The target was a DUF2732 family protein from Enterobacteriaceae.

Target sequence: MAVRINHQRNTEQLNSLLTQARAEGKADAAVKYSSHIDGLIRHITNNELSGVEIVELLHQESRKLHESGLSYQQGAGL

Starting antibody Fv, numbered sequentially along each chain: VH: EVQLVQSGAEVKKPGSSVKVSCKASGGSISWDVISWVRQAPGQGLEWMGGIVPELDTTNYAQKFQGRVTITADESTSTAYMELSSLRSEDTAVYYCARHPNGDSPINFISWGQGTLVTVSS VL: NFMLTQPHSVSESPGKTVTISCTRSSGSFRSYSVYWYQQRPGSAPTTVIYRNDKRPSGVPDRFSGSIDSSSNSASLTISGLKTEDEADYYCQSRGDNEVVRVFGGGTKLTVL

Every structure and outcome here reflects how a prediction model saw the interface, and none was measured in a laboratory.

The first trial, heavy Leu55Trp, replaced a CDR-H2 leucine that lay against target His43, Leu57 and Glu61 and hydrogen-bonded through its backbone to Lys64. Predicted affinity fell sharply. The variant had no reliable pose, suggesting that the indole was too bulky for this site.

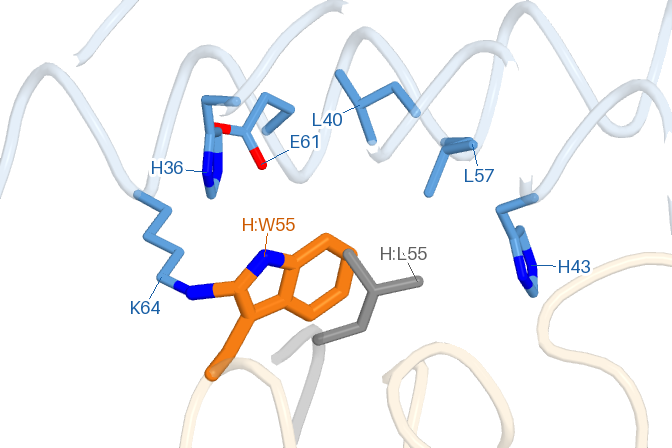
Heavy Leu55Trp, old side chain gray and new orange, with target His36, Leu40, His43, Leu57, Glu61 and Lys64 in blue. Throughout, dashed lines are the polar contacts of just the one model drawn; some don't hold up in repeat predictions, and the text doesn't count them.

Heavy Thr57Ile altered a CDR-H2 residue with no lasting target contact. It ranked higher and became the working design. Isoleucine also stayed clear of the target, but light Tyr32 now met target Glu48, and light Glu98 hydrogen-bonded to target His43. The benefit was presumably indirect.

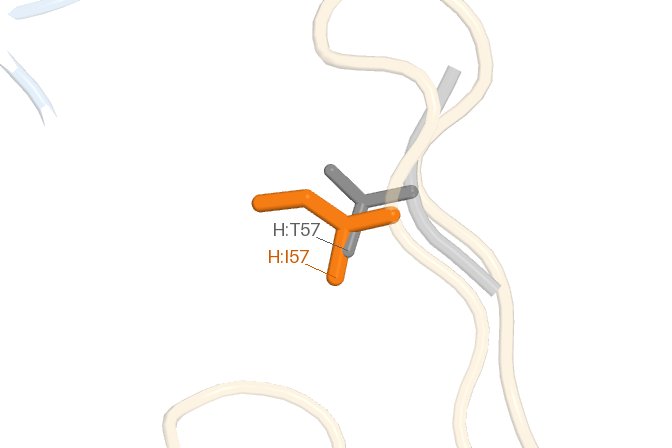
Heavy Thr57Ile, with no target residue near enough to draw.

Heavy Asn101Trp was paired with light Arg94Tyr. The CDR-H3 asparagine had hydrogen-bonded to target Gly39, Arg42, His43 and Asn46, while the CDR-L3 arginine bonded to the target backbone at Asn47 and Glu48 and formed a salt bridge with Glu53. The pair ranked far lower. No convincing complex emerged; crowding or lost polar bonds at either site could have been responsible.

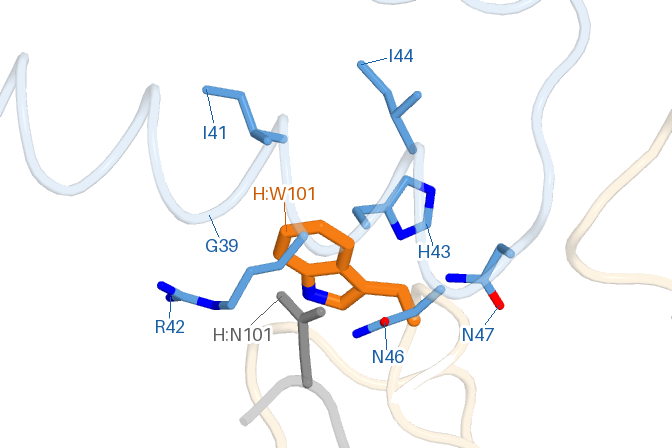
Heavy Asn101Trp laid onto the earlier pose, with target Gly39, Arg42, His43 and Asn46 among its neighbours.

Heavy Asp56Ile changed a CDR-H2 residue that only grazed target Lys64. The ranking hardly moved, and aspartate stayed. Isoleucine was just as peripheral, and a salt bridge from heavy Asp103 to target Arg42 disappeared without evident cost.

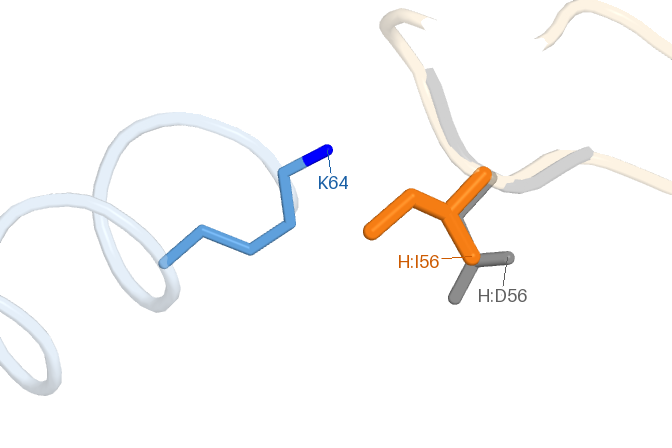
Heavy Asp56Ile beside target Lys64.

In CDR-H1, heavy Trp31His exchanged a ring that covered target His36, Gly39, Leu40 and His43. The mutation was expected to hurt. The antibody could no longer be placed with confidence. Glycine leaves a shallow hollow on a helix, which the broad indole probably filled better than a smaller ring could.

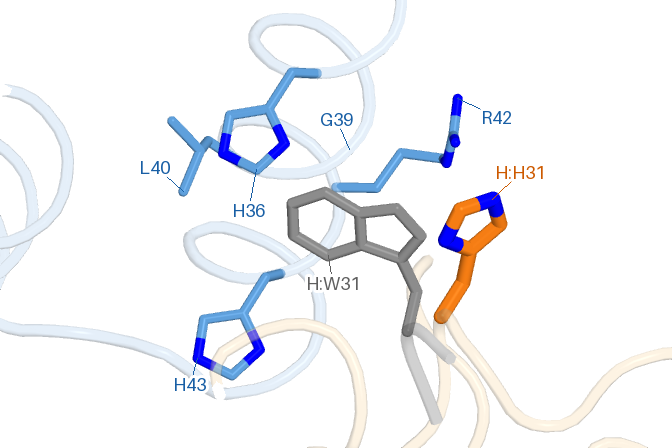
Heavy Trp31His laid onto the earlier pose, with target His36, Gly39, Leu40, Arg42 and His43.

The next trial combined light Tyr32Arg and light Asn97Ser. The CDR-L1 tyrosine had rested on target Glu48, and the CDR-L3 asparagine had brushed target Glu53. Predicted affinity fell. Despite its opposite charge, arginine only skimmed target Glu48, along with Thr45, and the serine remained marginal. Hydrogen bonds to target Glu48 shifted from light Ser33 to light Arg30 and Ser31, hinting that CDR-L1 had settled less favorably.

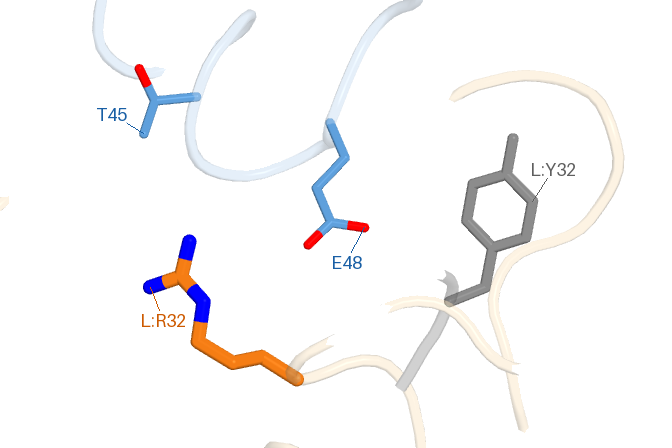
Light Tyr32Arg near target Thr45 and Glu48, with the old binder laid onto the new pose.

Heavy Asn101Asp put a charge on the residue that bonded to target Gly39, Arg42, His43 and Asn46. It ranked level with the working design and was not kept. Aspartate gave up those hydrogen bonds for a salt bridge to target Arg42, while heavy Asp103 lost its own. Heavy His99 and light Arg51 gained bonds to the target backbone, so gains and losses may have cancelled.

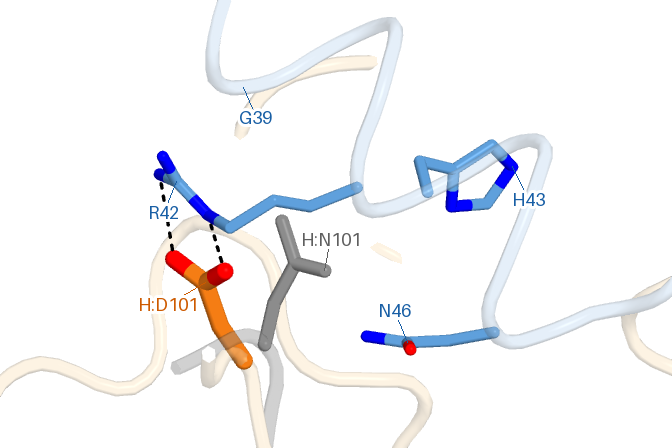
Heavy Asn101Asp with target Gly39, Arg42, His43 and Asn46.

Heavy Gly102Thr added a side chain where the CDR-H3 backbone hydrogen-bonded to target Arg42. Predicted affinity rose, and the mutation joined the working design. The backbone bond moved to target Asn46, heavy Asn101 switched its side-chain bond from target Asn46 to Arg42, and heavy Asp103 lost its salt bridge. Replacing a flexible glycine may have steadied the loop.

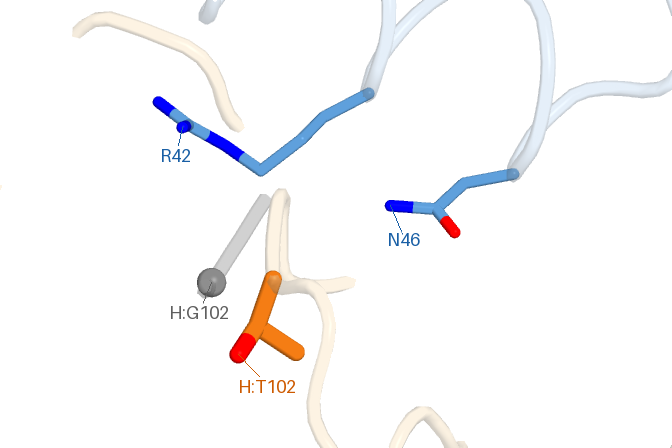
Heavy Gly102Thr with target Arg42 and Asn46.

Light Asn97Ser was then tried alone, at the fringe of target Glu53. It made no appreciable difference and was set aside. Serine stayed at the fringe, although heavy His99 and light Arg94 gained contacts. This pointed to light Tyr32Arg as the likelier cause of the earlier pair's decline.

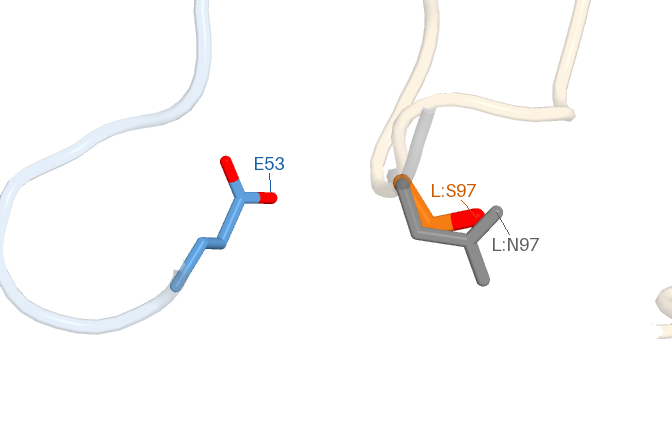
Light Asn97Ser beside target Glu53.

Heavy His99Lys came with light Val100Ser. The CDR-H3 histidine had scarcely reached target Asn46 and Asn47, and the CDR-L3 valine had no persistent contact. Together they were expected to help, and both were carried forward. Lysine lay along target Asn46 and hydrogen-bonded to its backbone, while serine remained out of contact. A long, flexible donor plausibly reached the helix end more easily, but neither mutation was tested alone.

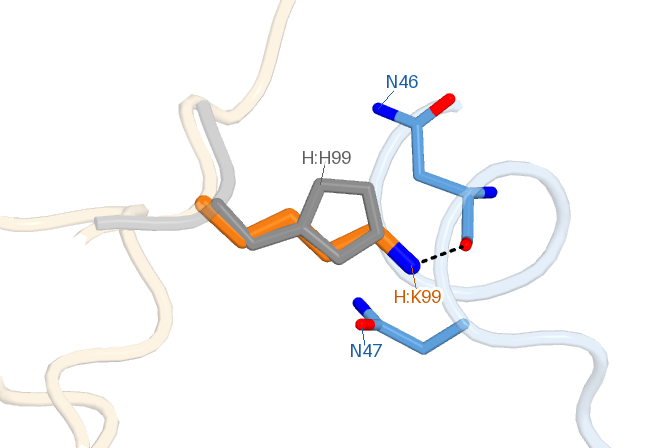
Heavy His99Lys with target Asn46 and Asn47.

Heavy Leu55Met and light Arg94Tyr changed both the leucine nestled against target His43, Leu57 and Glu61 and the arginine holding target Asn47, Glu48 and Glu53. Predicted affinity dropped steeply. No dependable pose was found. Both trials containing light Arg94Tyr had fared very badly, which cast suspicion on the loss of that charged donor without isolating it.

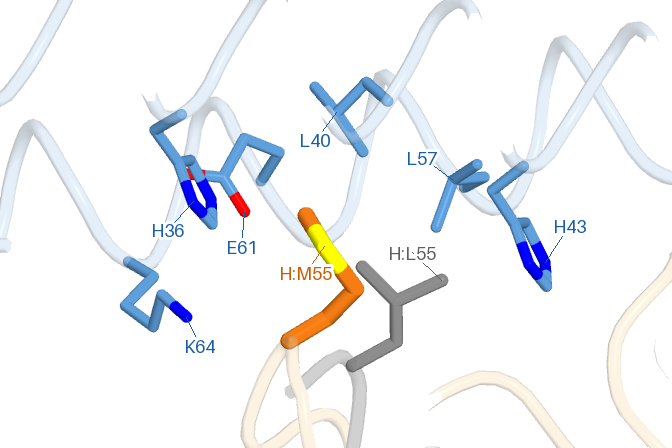
Heavy Leu55Met with target His36, Leu40, His43, Leu57, Glu61 and Lys64.

Heavy Pro100Tyr and heavy Asn101Ser replaced a proline at the edge of target Asn46 and the asparagine now bonded to target Gly39 and Arg42. The ranking held steady, so the working design stood. Tyrosine added little contact, and the serine backbone bonded to target Asn46 in place of heavy Thr102. The loop seemed to trade one set of contacts for a comparable one.

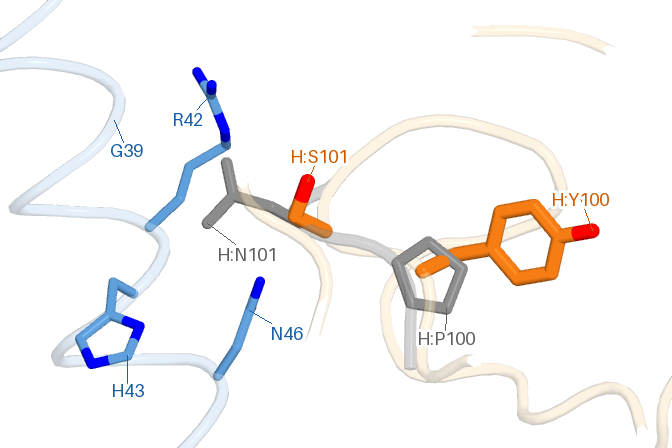
Heavy Pro100Tyr and Asn101Ser with target Gly39, Arg42, His43 and Asn46.

Heavy Phe108Leu, at a CDR-H3 position without stable target contact, accompanied light Tyr32His, at the ring resting on target Glu48. Predicted affinity was essentially unchanged, and neither was adopted. Histidine hydrogen-bonded to the backbone of target Glu48, perhaps offsetting the lost packing. Heavy Asp103 also regained its salt bridge, with no net benefit.

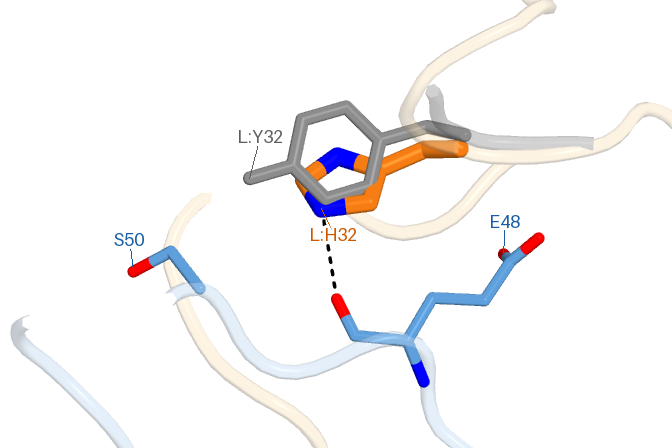
Light Tyr32His with target Glu48 and Ser50.

Heavy Thr102Ala and light Ser31Thr altered the threonine whose backbone bonded to target Asn46 and a CDR-L1 serine that grazed target Glu48. The pair was expected neither to help nor to hurt and was left out. Both contacts persisted, supporting the idea that heavy position 102 benefited more from losing glycine than from gaining a hydroxyl.

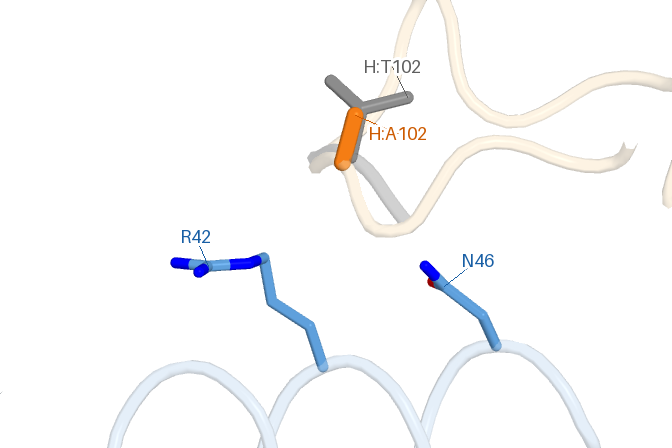
Heavy Thr102Ala with target Arg42 and Asn46.

Heavy Trp31Phe replaced the indole lying across target His36, Gly39 and Leu40. This variant ranked lower. Phenylalanine touched the same residues, but heavy Lys99 and Thr102 lost contacts with target Asn46 while heavy Asn101 gained one. As with histidine, the smaller ring probably covered the helix less fully.

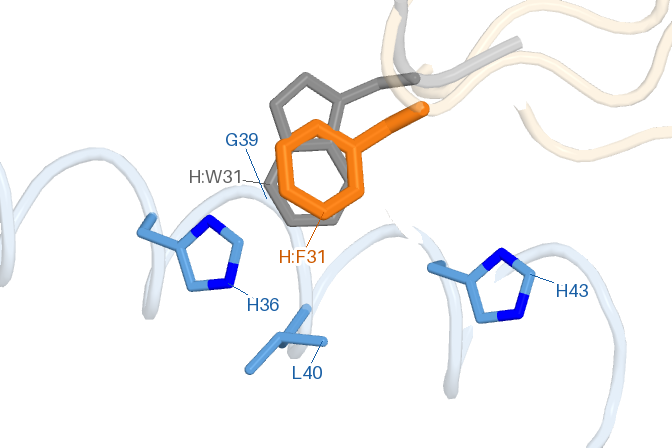
Heavy Trp31Phe with target His36, Gly39, Leu40 and His43.

The best design carried heavy Thr57Ile, His99Lys and Gly102Thr together with light Val100Ser. It ranked far higher than the start, and its interface was predicted with moderate confidence.

Final design: VH: EVQLVQSGAEVKKPGSSVKVSCKASGGSISWDVISWVRQAPGQGLEWMGGIVPELDITNYAQKFQGRVTITADESTSTAYMELSSLRSEDTAVYYCARKPNTDSPINFISWGQGTLVTVSS VL: NFMLTQPHSVSESPGKTVTISCTRSSGSFRSYSVYWYQQRPGSAPTTVIYRNDKRPSGVPDRFSGSIDSSSNSASLTISGLKTEDEADYYCQSRGDNEVSRVFGGGTKLTVL

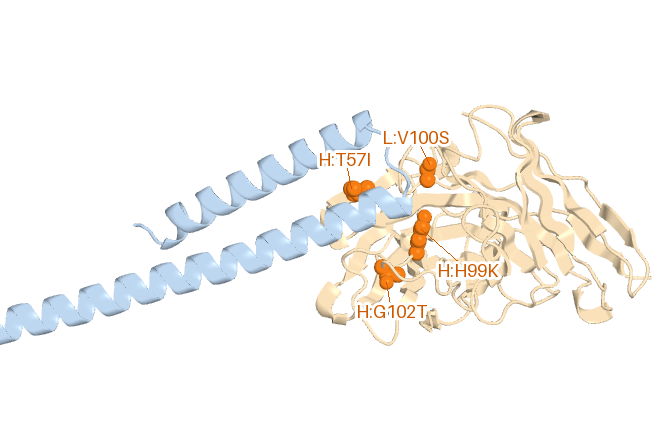
The final complex, target pale blue and binder pale orange, with side chains that differ from the start as orange spheres.

Against this target, the predictions favored tryptophan at heavy 31 over the helix around target Gly39, and leucine at heavy 55 against target His43 and Leu57. Near target Arg42 and Asn46, they favored a small polar residue at heavy 101, threonine or alanine at heavy 102, and probably lysine at heavy 99. Isoleucine at heavy 57 helped without direct contact. Around target Glu48 and Glu53, the preferred designs kept a ring at light 32 and arginine at light 94. The clearest choices to avoid were smaller rings at heavy 31 and tryptophan at heavy 55. Light Tyr32Arg and Arg94Tyr, and heavy Asn101Trp and Leu55Met, were also suspect, though each was seen only alongside another mutation.